The starting design is a 72-residue minibinder that rests its second and third helices against HpaR, the homoprotocatechuate degradation operon regulator from Alphaproteobacteria.

Target sequence: MALLRAREVIMTHFRPMLARHDITEQQWRVLRVLAESGPLEATELANRASILPPSLTRIIKTMEERRFISRNKVKGDGRRARLAIRSAGLALIEDLSPERTAIYEAIEHRYGAEQQERLLDLLESLIQTESSTDQS

Starting binder sequence: SFYYYAAEDLSEEEIKKLLDDMEAYVDMYPDEEERKILRRLVSRVYRDNDYNSTLARALVNIFIVYEEDADD

Here is the predicted structure of the unmutated complex.
Amino acid sequence: MALLRAREVIMTHFRPMLARHDITEQQWRVLRVLAESGPLEATELANRASILPPSLTRIIKTMEERRFISRNKVKGDGRRARLAIRSAGLALIEDLSPERTAIYEAIEHRYGAEQQERLLDLLESLIQTESSTDQS
Amino acid sequence: SFYYYAAEDLSEEEIKKLLDDMEAYVDMYPDEEERKILRRLVSRVYRDNDYNSTLARALVNIFIVYEEDADD
């Protein structure tokens, strides 16, 4: 419960930025995951973006229509497809970078740099424990 | 598959070399709007001189995907 409430507090700062750029939180997570990880199959993308698979299918269709991502077949295996960020999606991430930095700085000023750093360290430690062999 | 040898396995030197090659290949992209975007993003990487950034690695991955599709 506390983690869900903490997430909501943080997302309140980001929603105005996302709305100004006409993207949803889920679309934003997809873009960030693909930019950081490179091309992924839909199952792995759903897992890393924390999006339910039925929801991801609909989100992918919308993002393809907006030319933010592409679907590419795996060479030598036509049954497998990968989702990859396109230049327009990457440009959106880069254009948002100053606004994202300003939001993080505002959060740091409000909650204290030391407390924010401790929170991030604890969250990263929890993530590493759950991903015992997955460092990516 | 793509994510087994994606940009995360490349050194900064290898990333820089691929971006230099990618800059030479940008004119081969058929979409003028995409060429403009790619030039702007590549210029940003050179300006920042950070070849280990998410931007640099994501650009390399876009190029790798394009090359594989072009091989038909």
């Amino acid at each position: 419960m506390a983690l869900l409430r903490a997430r909501e507090v943080i997302m309140t700062h980001f929603r105005p930025m996302l709305a100004r750029h006409d993207i949803t939180e889920q679309q934003w997570r997809v873009l960030r995951v693909l930019a950081e990880s490179g091309p992924l199959e839909a199952t792995e993308l759903a897992n890393r973006a924390s999006i339910l698979p039925p929801s991801l299918t609909r989100i992918i269709k919308t993002m393809e229509e907006r030319r933010f991502i592409s679907r590419n077949k795996v060479k030598g295996d036509g049954r497998r497809a990968r989702l990859a960020i396109r230049s327009a999606g990457l440009a959106l991430i880069e254009d948002l970078s100053p606004e994202r930095t300003a939001i993080y700085e505002a959060i740091e000023h409000r909650y204290g740099a030391e407390q924010q750093e401790r929170l991030l360290d604890l969250l990263e430690s929890l993530i590493q424990t759950e991903s015992s062999t997955d460092q990516s | 598959s793509f994510y087994y040898y994606a940009a995360e396995d490349l050194s900064e030197e290898e990333i820089k070399k691929l971006l230099d090659d990618m800059e030479a290949y940008v004119d081969m992209y058929p979409d003028e709007e995409e060429r403009k975007i790619l030039r702007r993003l590549v210029s940003r990487v050179y300006r920042d001189n950070d070849y280990n950034s998410t931007l640099a690695r994501a650009l390399v991955n876009i190029f790798i995907v394009y090359e594989e599709d072009a091989d038909d």

Binder residues L41, L55, A58, L59 and I62 gather around the target's L90, and I37 lies against S87 and A88 on the same target helix. Around them, binder D31 and E34 form salt bridges with target R67 and R86, while binder R40 and R44 pair with target D95. All structures and binding effects described here are computed, and only experiments could confirm them.

The first candidate combines D31S, R40L, N61D and I62T, and is a far poorer predicted binder. No reliable pose emerges, so only the old contacts offer clues. The mutations remove the charges that pair with target R67 and D95, alter the residue beside P39, and put a small polar side chain where I62 meets I85, R86 and L90. Any of these could matter.

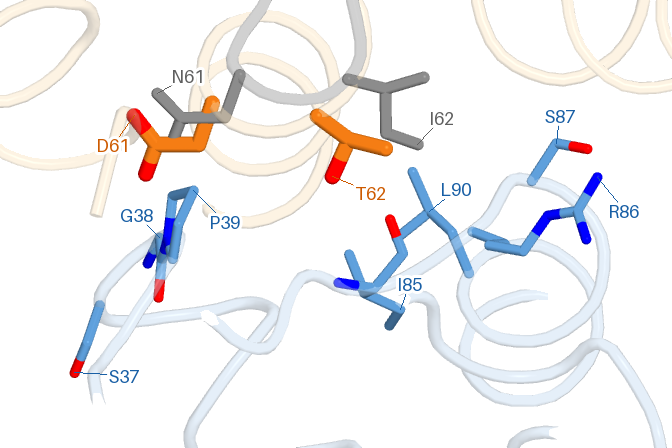
Binder I62T and N61D on the earlier pose near target P39, I85, R86 and L90, with old side chains gray, new ones orange and target residues blue. Dashes in these pictures mark polar contacts in a single prediction; a bond that most other predictions lack is treated as absent in the text.

With Y3W, D31T, L59T and D69V, the modelled interface deteriorates. W3 loses the tyrosine's contact with target L40, and neutral T31 gives up the salt bridge to R67. T59 only grazes L90, while V69 replaces a hydrogen bond to N72 with simple packing. New contacts elsewhere, with target S87 and A84, apparently do not compensate.

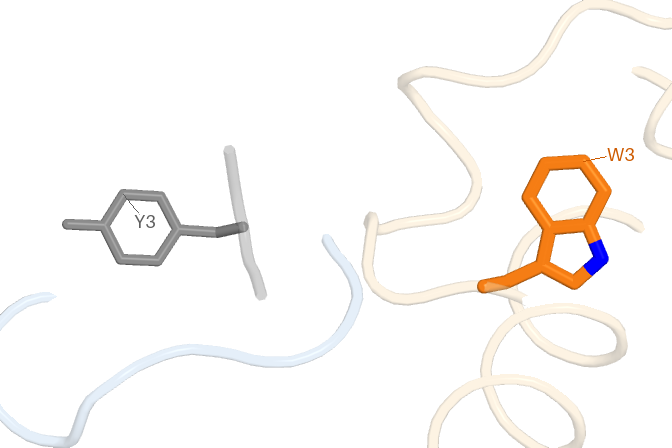
Binder Y3W, with the old binder laid onto the new pose and no target residue close enough to draw.

The pair E34Q and I37Y on helix 2 is computed to be unfavorable. Q34 hydrogen-bonds to target S87 and A88 but loses the salt bridge to R86, which binder D31 picks up. Y37 keeps the isoleucine's partners and also reaches A91. A richer set of contacts thus need not mean a better design.

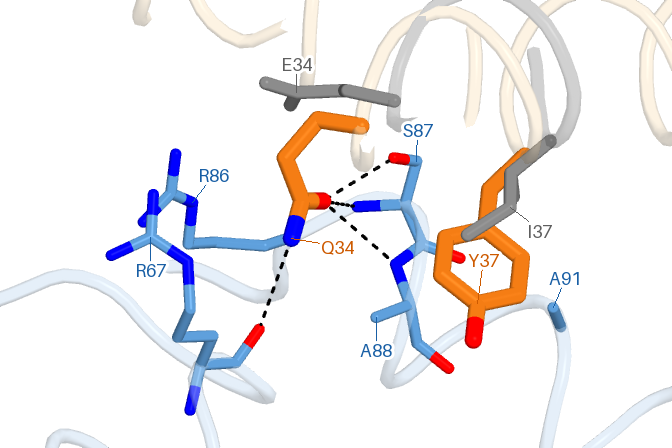
Binder E34Q and I37Y with target R86, S87, A88 and A91.

Predicted affinity is lower for S1F, A58N and N61E. F1 loses the hydrogen bond to target R82, and E61 no longer rests on P39. N58 still meets A35 and L90 and adds a hydrogen bond to the A35 backbone, but neighboring contacts with target E36 and I85 disappear. A side chain larger than alanine may crowd this spot.

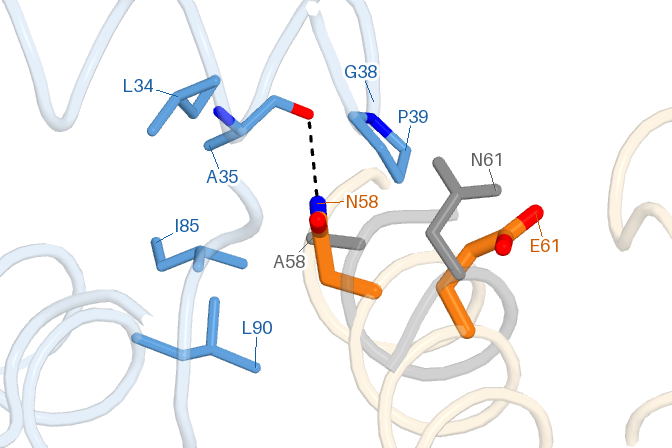
Binder A58N and N61E near target A35, P39 and L90.

Combining E8N, T54I and A58D makes the modelled interface deteriorate sharply, leaving no dependable pose. Binder E8 has no steady partner in the starting design, whereas T54 lies against target A35 and E36. A58D would push a charge between A35 and L90, plausibly a costly move, though its effect is not isolated.

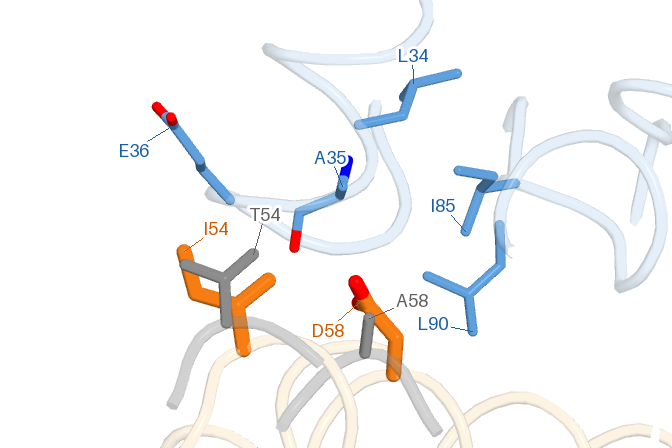
Binder A58D and T54I with target A35, E36 and L90.

S1E, E8R and M28A leave predicted affinity about the same. E1 exchanges the hydrogen bond to target R82 for a glancing contact with K75, R8 comes near the like-charged target R48, and position 28 stays out of contact. The N-terminal hydrogen bond appears dispensable, and the starting design remains the current lead.

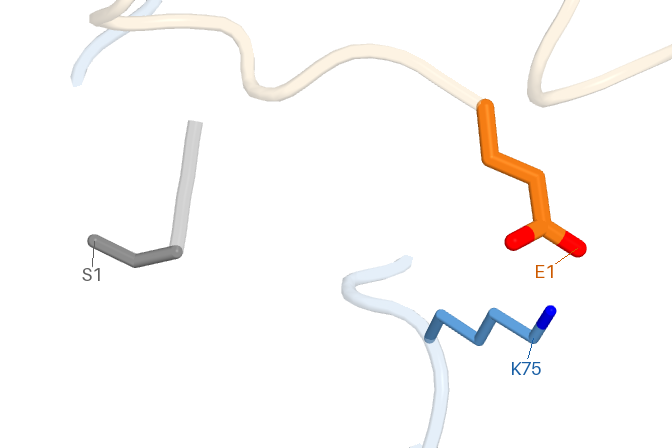
Binder S1E and target K75, with the old binder laid onto the new pose.

The candidate carrying Y25H, E34D, D69E and D72Q is a better predicted binder. The shorter D34 preserves both the salt bridge to target R86 and the hydrogen bond to S87. The longer E69 keeps its hydrogen bond to N72 and now packs against it too. Q72 brushes target K73 and K75, and H25 has no steady partner. The credit cannot be divided, and all four mutations pass into the current lead.

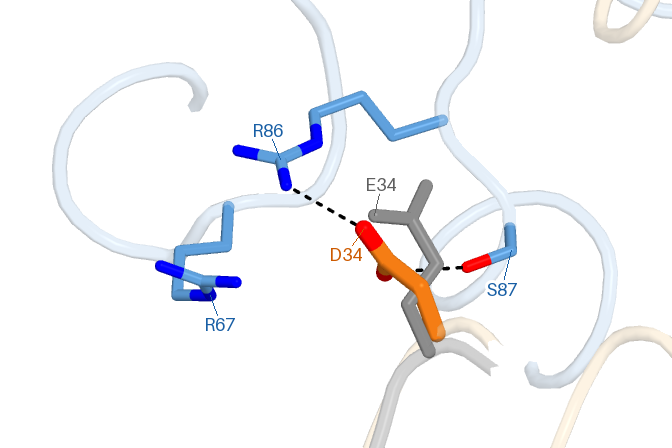
Binder E34D with target R67, R86 and S87.

Y4E, I37N, L55H and L59Q are computed to be strongly unfavorable. H55 and Q59 still touch target L90, but bring polar groups to a surface that leucines cover in the lead, probably at the cost of shedding bound water. N37 hydrogen-bonds to S87 and shifts from A88 to A91, while position 4 remains marginal to R82. Helix 3 also loses contacts with target A35, P39 and N72.

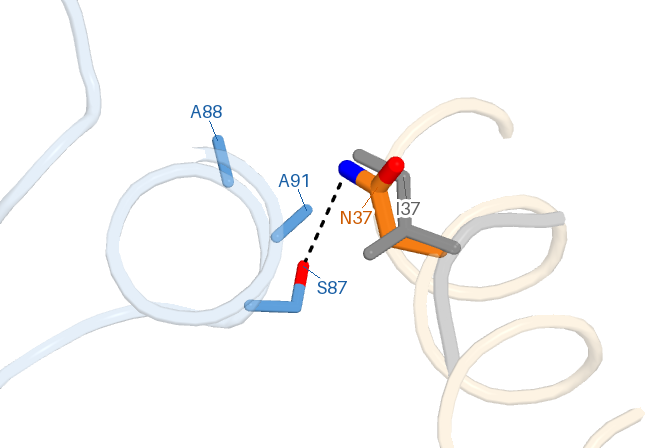
Binder I37N with target S87, A88 and A91.

With L18A, M28A and N61D, the modelled interface improves. D61 lies against the target loop at both G38 and P39, where asparagine meets only P39. The helix 1 positions make no steady target contact, so any contribution from them is presumably indirect. All three enter the current lead, which suggests that N61D was not by itself the first candidate's problem.

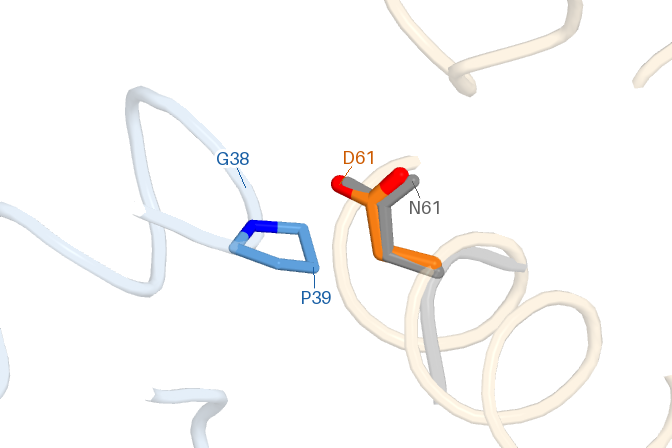
Binder N61D with target G38 and P39.

Predicted affinity is much lower after E33M, L41M, L55R and L59F, and no pose can be trusted. Binder E33 has no steady partner, but the three leucines all pack against target L90 in the lead. Methionine and phenylalanine are hydrophobic yet differently shaped, and arginine adds a charge, so a disrupted fit around L90 is a reasonable inference.

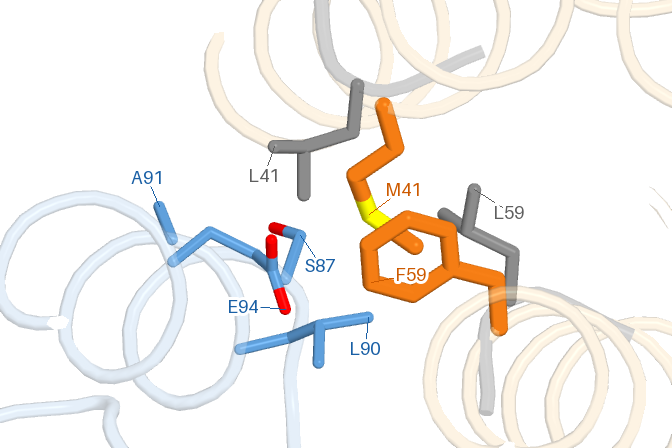
Binder L41M and L59F on the earlier pose, with target L90, A91 and E94.

L38I with D71A is computed to be roughly neutral. I38 touches target S87 more lightly than leucine does, and A71 drops a faint contact with K75. These small losses seem tolerable, and the current lead is kept.

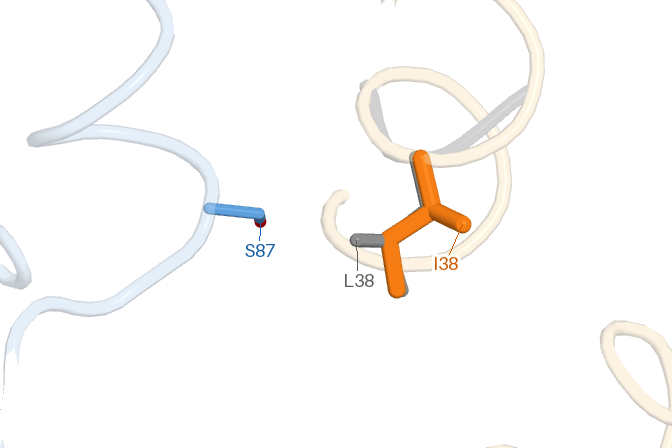
Binder L38I with target S87.

I37Q and L41F together give a much poorer predicted binder. Q37 moves from target A88 to A91 while staying on S87, and F41 keeps all the leucine's partners, L90, A91 and E94. Elsewhere, binder D31 gains a salt bridge to R86 and T54 leaves E36. These shifts hardly explain so large a drop, although a bulky ring at 41 or a polar group at 37 may fit badly.

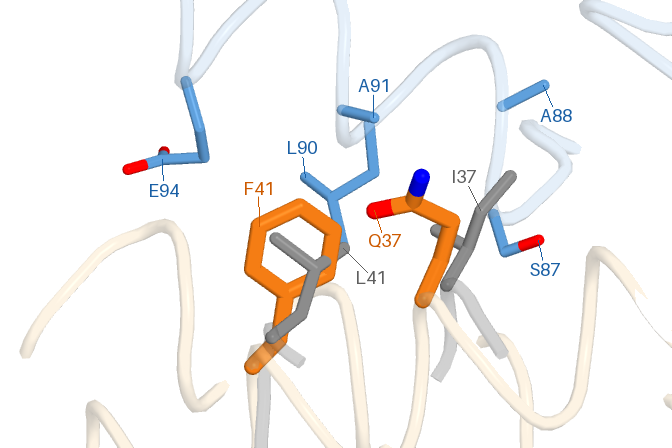
Binder L41F and I37Q with target S87, A88, L90, A91 and E94.

The modelled interface deteriorates severely with F2Y, D31K, I62A and E69T, and the binder has no well-defined placement. K31 would face target R67 with a like charge, and A62 would leave space beside I85, R86 and L90. These are likelier causes than position 2, which has no steady contact, or 69, which by now only skims N72.

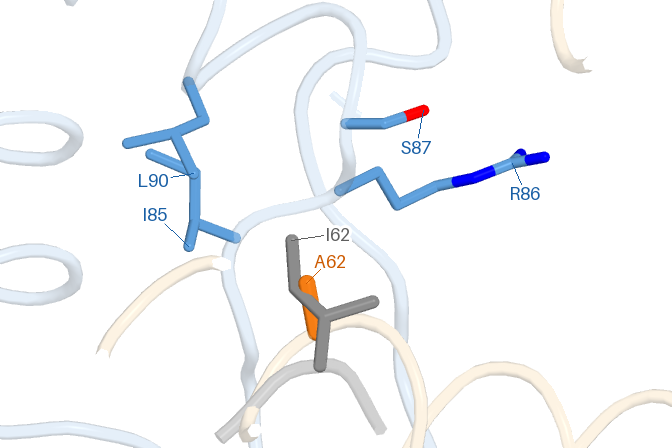
Binder I62A with target I85, R86 and L90.

For I37S and E68D, predicted affinity is lower. The small S37 retains target S87 but loses A88, while D68 stays against K75 as glutamate does. Reduced nonpolar coverage at 37 is the more visible explanation.

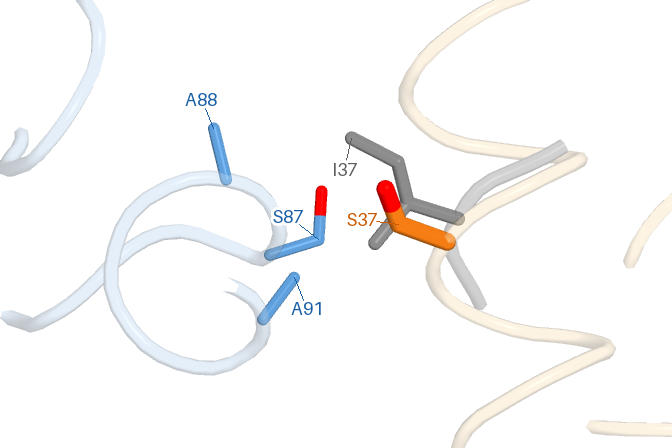
Binder I37S with target S87, A88 and A91.

Y3E plus I62E is computed to be highly unfavorable, with no credible pose. Binder Y3 has no steady contact in the current lead, so suspicion falls on position 62. Although target R86 is nearby, a carboxylate there would also have to sit against the nonpolar I85 and L90.

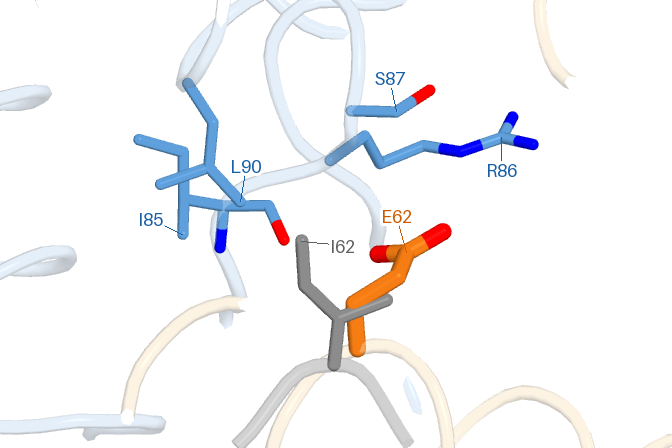
Binder I62E with target I85, R86 and L90.

D34E and L59A make a poorer predicted binder. The restored glutamate keeps the salt bridge to target R86 but lacks the hydrogen bond to S87, and A59 scarcely reaches L90. Binder I62 gains a contact with S87, apparently too little to offset these losses.

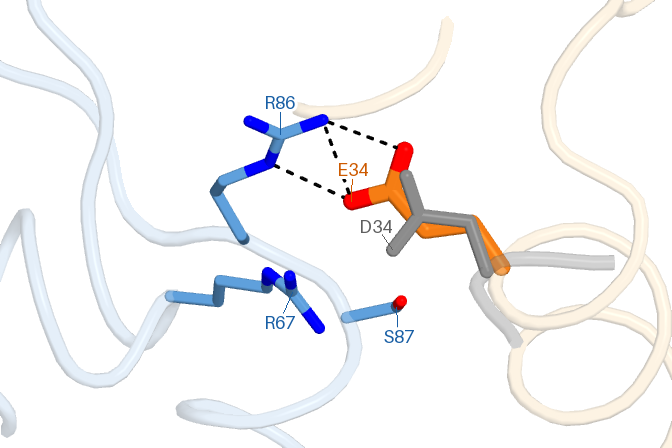
Binder D34E with target R67, R86 and S87.

Predicted affinity is higher with M22L in helix 1 and E67L in helix 3. Neither position touches the target steadily before or after, so contacts do not explain the gain. Leucine favors helices and might steady the binder's fold. Both mutations join the current lead.

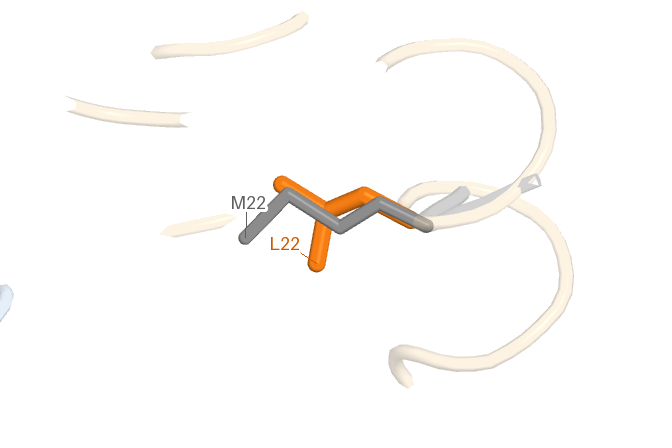
Binder M22L, with no target residue close enough to draw.

E8K, L38I and I64K leave the modelled interface about as good as before. K8 just reaches target E36 and S37, I38 maintains the packing against S87, and position 64 stays out of contact. None is carried forward.

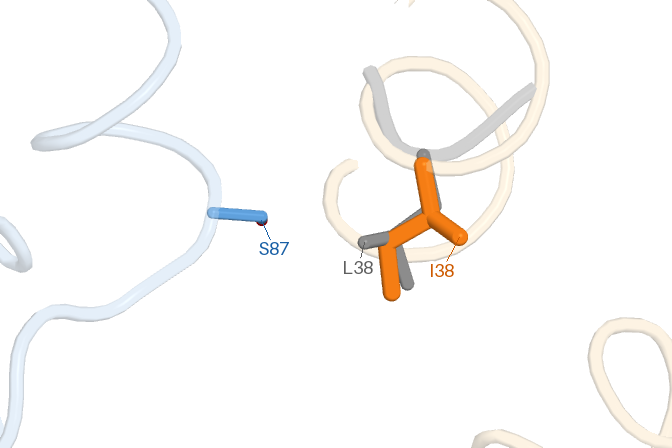
Binder L38I with target S87.

The best design overall is therefore the lead completed by M22L and E67L, which also carries L18A, Y25H, M28A, E34D, N61D, D69E and D72Q. It is a far better predicted binder than the start, with a confidently modelled interface.

Final binder sequence: SFYYYAAEDLSEEEIKKALDDLEAHVDAYPDEEDRKILRRLVSRVYRDNDYNSTLARALVDIFIVYLEEADQ

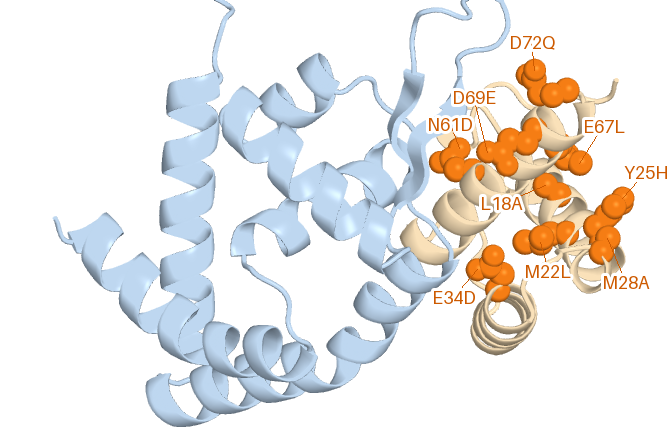
The final complex, with the target pale blue, the binder pale orange and side chains that differ from the start as orange spheres.

For this target, the predictions favor a closely fitted nonpolar patch around L90: leucines at binder positions 41, 55 and 59, a small alanine at 58 and isoleucine at 62. They also favor isoleucine at 37, over target S87 and A88, while 38 accepts leucine or isoleucine. On helix 3, binder T54, D61 and V65 extend the contact to target A35 and E36, P39, and N72, respectively.

Around that patch, the favored design matches charges. Binder D31, D34, E68 and D71 pair with target R67, R86, R82 and K75, and binder R40 and R44 with target D95 and E94. The predictions argue against removing or reversing the charge at 31, and against polar, charged or resized side chains in the central patch, although these mutations were always tested alongside others. The computed gains come with that patch intact, through modest changes at its rim and at positions away from the target.